# A helical minibinder against ribosomal protein L30E

The starting design is a 74-residue minibinder that lays its second and third helices against ribosomal protein L30E from Oscillospiraceae. All structures and binding outcomes here are computed predictions, and none comes from an experiment.

Target sequence: MKDKTGLLTMCKKAGRLVTGMDMAKDACRNGTAFAVFTASDLSEKSLKEIRFHCGQGGVPLYASGMTMDEIGTALGKRSGIIAVTDKGFAAGLSKGLVPADTTEK

Starting binder: MSERDKELLRKMKEIAKKELRAAENAKTDEEVAGAIVNAHDAFEDLADEGYNEDMIEKYLEEIMEEILEILRRR

Predicted starting complex, target first:
Amino acid sequence: MKDKTGLLTMCKKAGRLVTGMDMAKDACRNGTAFAVFTASDLSEKSLKEIRFHCGQGGVPLYASGMTMDEIGTALGKRSGIIAVTDKGFAAGLSKGLVPADTTEK
Amino acid sequence: MSERDKELLRKMKEIAKKELRAAENAKTDEEVAGAIVNAHDAFEDLADEGYNEDMIEKYLEEIMEEILEILRRR
């Protein structure tokens, strides 16, 4: 995803992503998330938590390959978790990525 | 402007025309967002071919913003 920061910025400008654990969990729960991306430096506790919710919601989870600081530069706010709420942007941002196994706890 | 830069400009105009038309004719917001993604990927391919990256970056930003405006007006 690092090579797609322009697309990520555009996704935010389009109002088609939310950031943070609480917003991402809500998007998974209410069916609006089409993909979730995590920072490479997200804590194991937080990663385990969002992985559970992605599994429950049937939402693919991806390692972004970006740190929270890099995401912060792209989005204007330091973030460890991004939920993309548009199917087209989700497909574009996840192209070439392998989703994480969300069946484990 | 080099002959290679003139060729790049022609290619970028063709991609932009295609994706702007697709966005204007889209039936869903997803299809409009798809046009943004398609433009991005096509311009990335041009950068991989060794064309002038500064020209690509500037033109791509303009086109994605134009398609975004179509999405916002829906």

The core of the interface is nonpolar. From helix 2, binder A33, I36, V37 and H40 cover a patch formed by target L7, M10, F89 and G92. From helix 3, binder M64 and L68 meet target M10, and L68 extends to target K13 and A14. Around this core, binder D29, D41, E44 and E65 form salt bridges with the target's basic side chains.

Each design below is made from the template, meaning the best design so far, and is compared with it. Substitutions always refer to the binder.

## The rim and the core beside it

The first design carries E30Y, replacing a helix 2 glutamate that rests against target K87. Predicted affinity falls sharply. The binder can no longer be placed with confidence, so the tyrosine's contacts are unknown. A bulky ring may fit poorly at this edge.

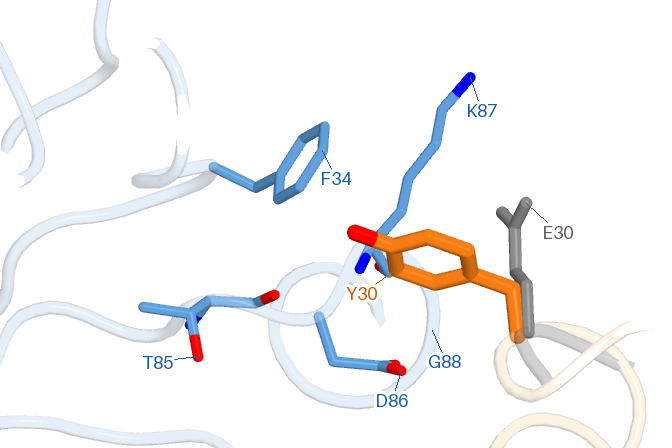
E30Y is overlaid on the template's pose near target D86, K87 and G88, with the old side chain gray, the new one orange and target residues blue. Dashes in these pictures mark polar contacts in a single prediction; the text follows the consensus of the predictions, so the two can differ.

R72N shortens a helix 3 arginine that hydrogen-bonds to the backbone of target K13. Predicted affinity is essentially unchanged, and the template is kept. The asparagine only grazes target K13 and A14, which suggests that the hydrogen bond contributes little.

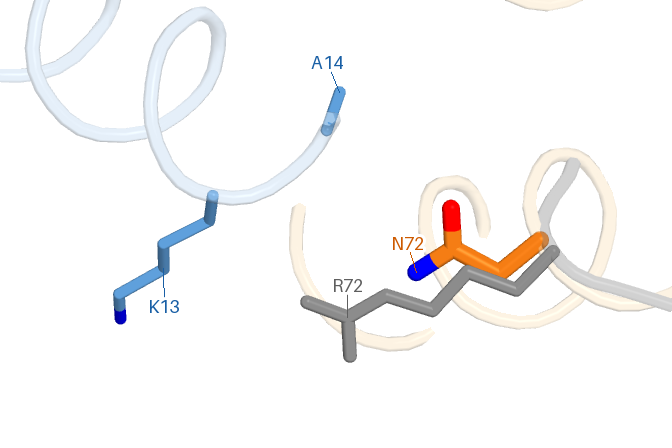
R72N is shown beside target K13 and A14.

E30A/D41E/E65R/L68I spans both helices. In the template, E30 touches target K87, D41 pairs with target K4 and K95, E65 lies on target M10 and pairs with target K13, and L68 covers target M10, K13 and A14. The design is far inferior by the score and has no reliable pose. An arginine facing target K13 could be repelled, but its effect cannot be separated from the others.

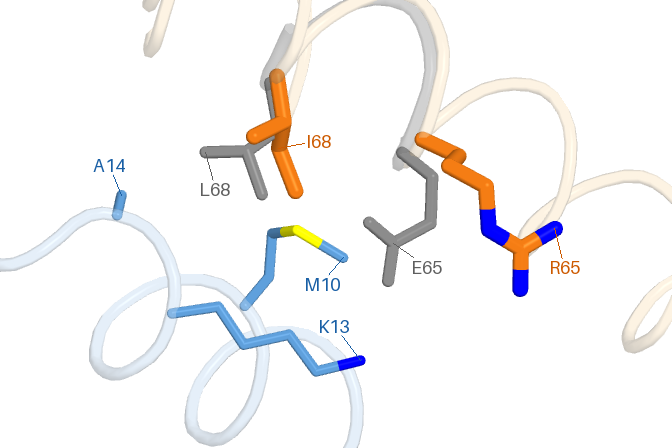
L68I and E65R are overlaid on the template's pose near target M10, K13 and A14.

I36L/E65T/L71Q/R72S changes I36, which sits on target M10 and F89, and L71, which brushes target A14 and R16. It also replaces E65 and R72, the polar partners of target K13. Predicted affinity decreases steeply, leaving the binding mode uncertain. Since R72N was tolerated, suspicion falls more on the other substitutions, such as the reshaped core residue or the missing acid.

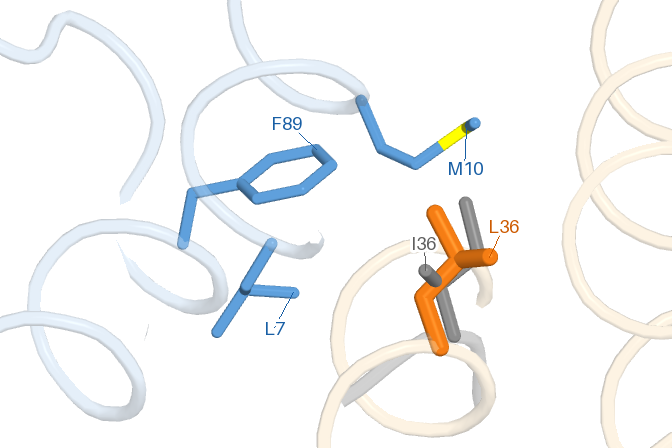
I36L is shown with target L7, M10 and F89.

## Along helix 3

I63V removes a methyl group from a helix 3 residue that has no persistent contact with the target. Predicted affinity rises, and this design becomes the template. The valine makes no persistent contact either, but binder L71 now settles against target A14. A small adjustment in helix packing could be responsible, although the contacts do not establish it.

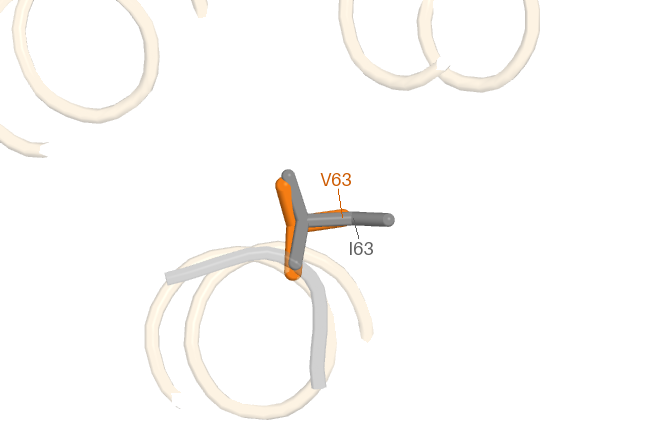
I63V is shown with no target residue near enough to draw.

In V32L/L68E/L71K/R72K, the replaced V32 on helix 2 has no stable target contact. L68 lies across target M10, K13 and A14, L71 rests on target A14, and R72 only skims target K13 in this template. There is a large decrease in predicted affinity, and no dependable pose emerges. Putting charges in place of the leucines plausibly spoils the nonpolar face of helix 3.

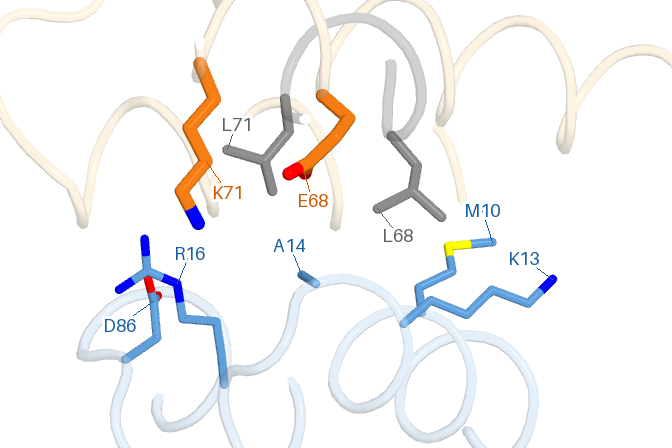
L68E and L71K are shown near target M10, K13, A14, R16 and D86.

The next design makes L68E alone, at the leucine that covers target M10, K13 and A14. Predicted affinity falls a long way, and the binder's placement is unresolved. This substitution is therefore enough to cause a large loss by itself. Although a lysine is nearby, burying a carboxylate against methionine and alanine probably costs more than any charge attraction returns.

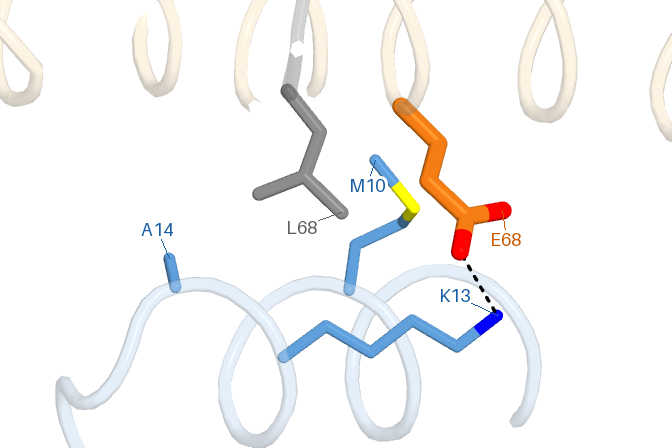
L68E is shown against target M10, K13 and A14.

## The start of helix 2 and the target's loops

D29R reverses the charge of the aspartate that forms a salt bridge with target R16. By the score, the result is greatly inferior. The new arginine lies close to target R16, so the likely cause is that attraction has turned into repulsion.

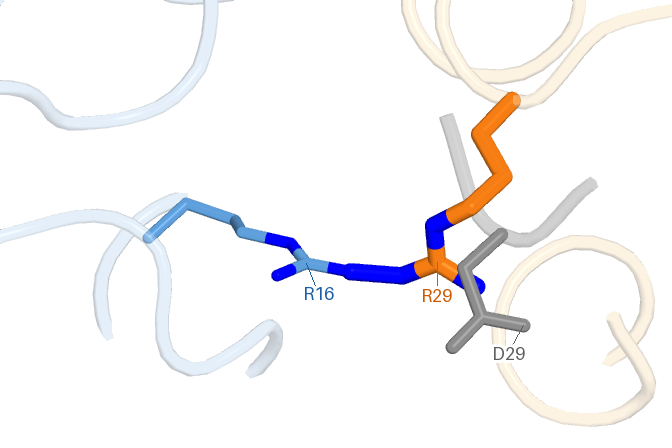
D29R is shown next to target R16.

E30Y is now made on the template carrying V63, where E30 only lightly touches target D86. Predicted affinity decreases markedly, with no trustworthy pose. The same result in two backgrounds suggests that tyrosine is unsuitable here, though the glutamate's faint contact does not explain why.

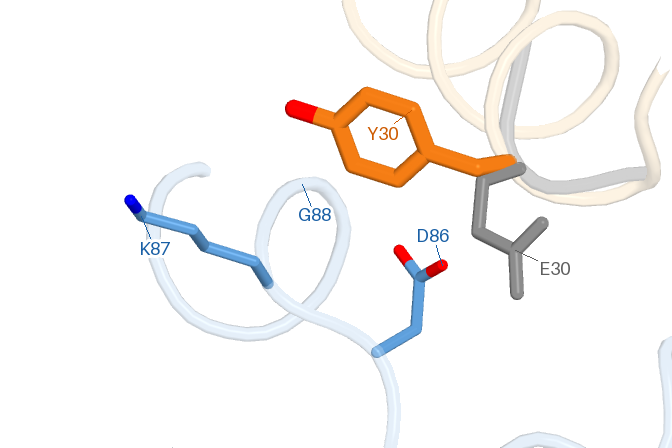
E30Y is overlaid on the template's pose beside target D86, K87 and G88.

D29P/E30H/A33I/M64K replaces, respectively, the partner of target R16, the glutamate near target D86, the alanine on target F89 and the helix 3 methionine on target M10. Predicted affinity falls heavily, and the complex cannot be modelled with confidence. Removing a salt bridge and bringing a charge into the core are both plausible costs, but a combined change gives no verdict on any single substitution.

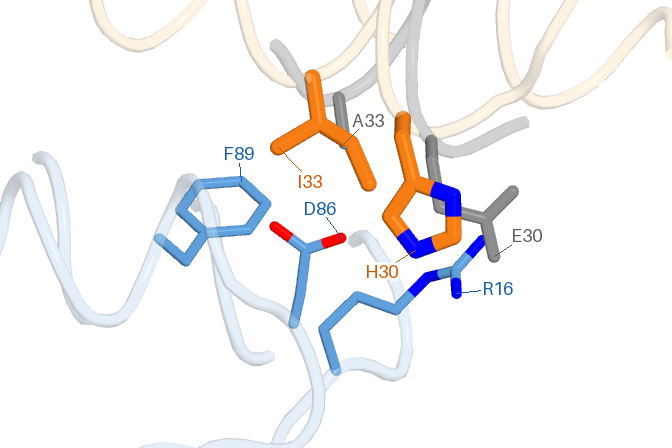
A33I and E30H are shown with target R16, D86 and F89.

## The target helix bearing L7 and M10

H40W/D41N/E61Q/E62I alters two positions on each helix. On helix 2, H40 rests on target L7, and D41 by now barely reaches target K95. On helix 3, neither E61 nor E62 has a lasting target contact. Predicted affinity increases, and all four substitutions join the template.

W40 spreads over target K4, G6 and L7. N41 stays at the fringe of target K95, Q61 brushes target M10 and K13, and I62 has no steady partner. The tryptophan is the likeliest contributor, since a broad ring can lie over the backbone that a glycine leaves exposed. However, it is not tested alone, and the design also removes three negative charges.

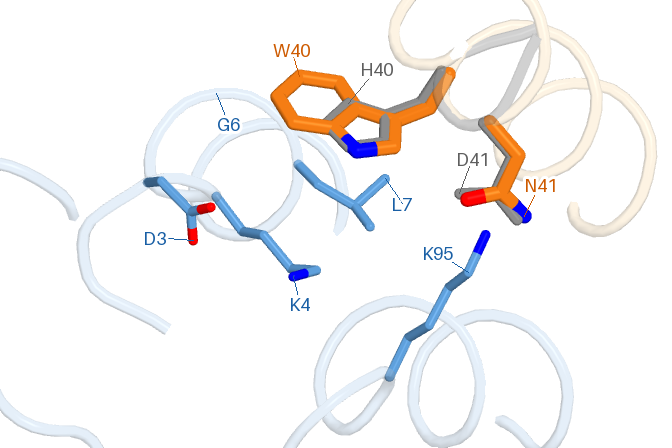
H40W and D41N are shown near target D3, K4, G6, L7 and K95.

L68F puts an aromatic ring where leucine meets target M10, K13 and A14. This design is far inferior by the score, and its pose is uncertain. Hydrophobicity alone seems insufficient here, perhaps because a larger, rigid ring cannot fit the space.

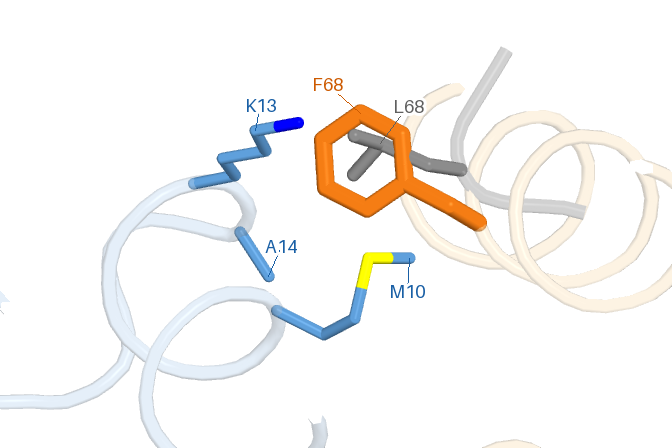
L68F is shown beside target M10, K13 and A14.

I36M/W40M/N41Q/E65Y changes I36 on target M10 and F89, W40 on target K4, G6 and L7, N41 near target K95, and E65 on target M10 and K13. A steep fall in predicted affinity follows, with no reliable placement. Flexible methionines may be poor replacements for well-fitted side chains, and tyrosine cannot keep the salt bridge to target K13. Their separate costs are unknown.

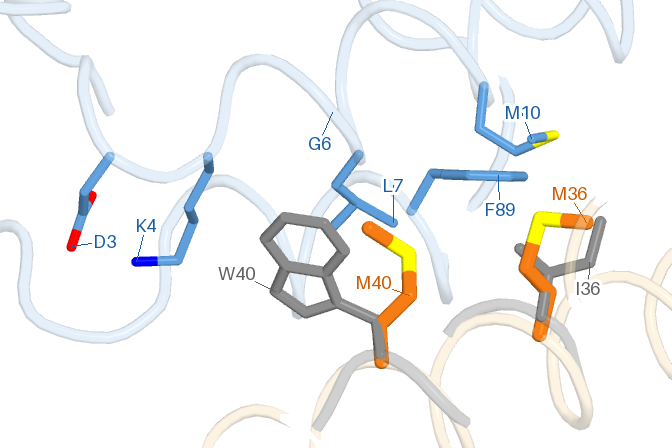
W40M and I36M are overlaid on the template's pose near target K4, G6, L7, M10 and F89.

L68M offers target M10, K13 and A14 an unbranched side chain of about leucine's volume. Predicted affinity decreases greatly, and no convincing pose is found. With glutamate, phenylalanine and methionine each disfavored alone, the site appears to need leucine's particular shape as well as its nonpolar character.

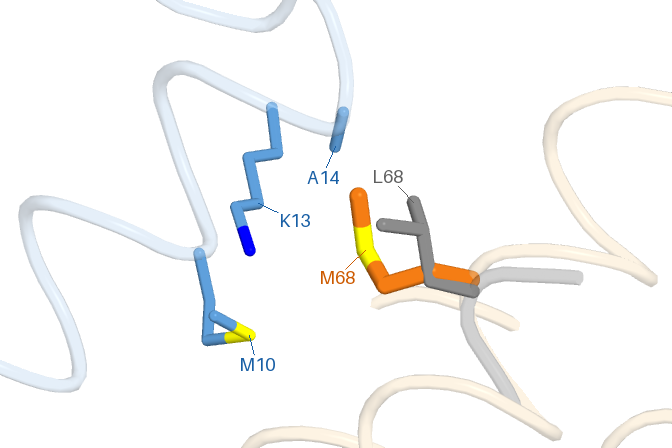
L68M is shown against target M10, K13 and A14.

## Around target F89 and the charged border

E30R/I36L/E65W/L71H replaces E30 near target D86, I36 on target M10 and F89, E65 on target M10 and K13, and L71, which rested on target A14. The design is much inferior by the score, and its contacts cannot be assigned. Every design that changes I36 also changes E65, so the losses could reflect core shape, the salt bridge or the accompanying substitutions.

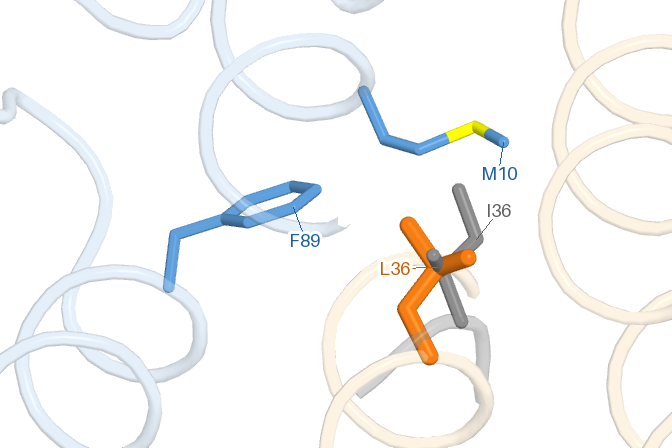
I36L is shown with target M10 and F89.

A33I enlarges the helix 2 alanine that touches target F89. Predicted affinity rises substantially, and the design becomes the template. I33 keeps the contact with target F89 and also reaches target R16 and D86, probably filling space that alanine left empty. The gain comes even though binder E30 now sits near the like charge of target D86.

The same substitution was part of D29P/E30H/A33I/M64K, on an earlier template. Its companions there probably masked a useful change.

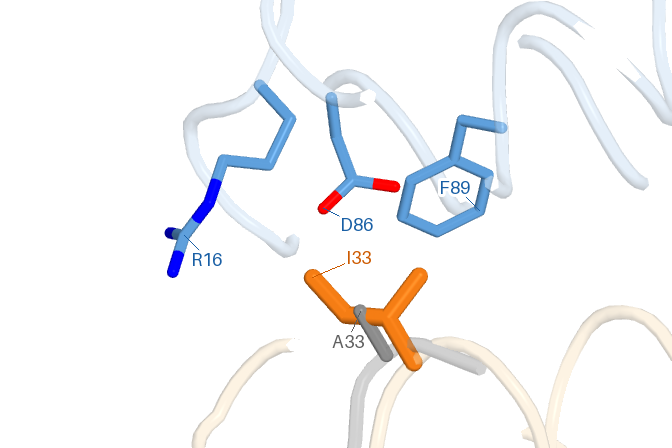
A33I is shown among target R16, D86 and F89.

D29E/E44T/L68K/R72L changes the acids paired with target R16 and K4, the leucine on target M10, K13 and A14, and the arginine that in this template bonds to the backbone of target K13. Predicted affinity falls sharply, so the template stands.

E29 keeps the bridge to target R16, but T44 and L72 have no stable target contacts. K68 touches target M10 and K13 while losing target A14. Elsewhere, binder I33 loses its contact with target R16, and binder E30 is no longer close to target D86. Given the other results at position 68, L68K is a likely cause, possibly compounded by the lost bridge to target K4.

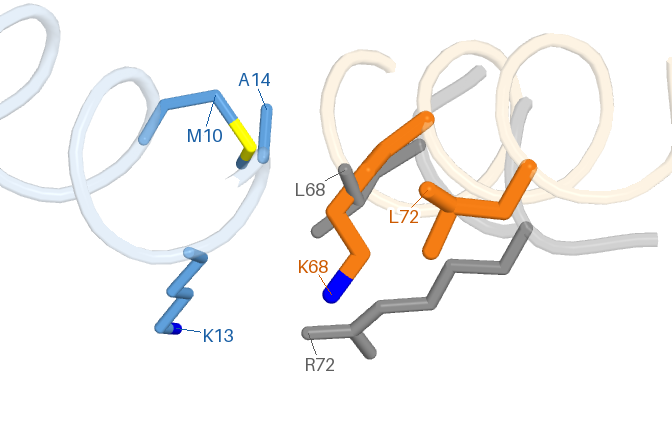
L68K and R72L are shown near target M10, K13 and A14.

## The whole interface

The best design overall carries A33I/H40W/D41N/E61Q/E62I/I63V. It is far superior to the start by the score, and its interface is predicted with confidence.

Final binder: MSERDKELLRKMKEIAKKELRAAENAKTDEEVIGAIVNAWNAFEDLADEGYNEDMIEKYLQIVMEEILEILRRR

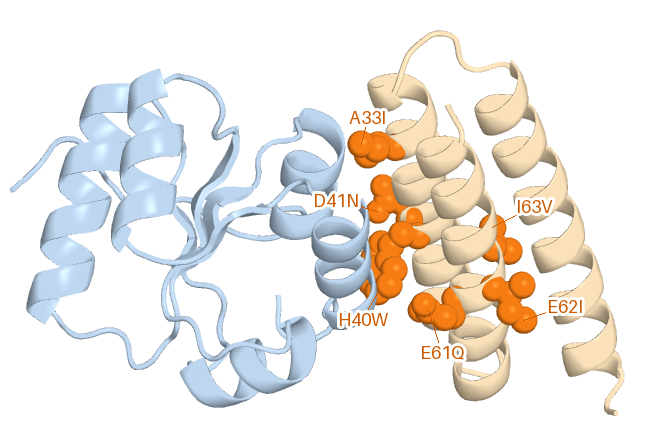
The final complex is shown with the target pale blue, the binder pale orange and the side chains that differ from the start as orange spheres.

The predictions favor a closely fitted nonpolar core over target L7, M10, A14 and F89. On binder helix 2, this means isoleucine rather than alanine at 33, joining I36 and V37 on target F89. It probably also means a broad aromatic at 40, over target K4, G6 and L7. On helix 3, M64 covers target M10, and leucine at 68 is the best-supported requirement. Valine at 63 helps, apparently indirectly.

Around the core, the favored designs keep acids opposite the target's bases: binder D29 with target R16, binder E44 with target K4, and binder E65 with target K13. Only the first of these is tested by a single substitution. The backbone hydrogen bond from binder R72 appears dispensable. The predictions argue against a positive charge at binder position 29, tyrosine at 30, and charged, aromatic or more flexible replacements for L68.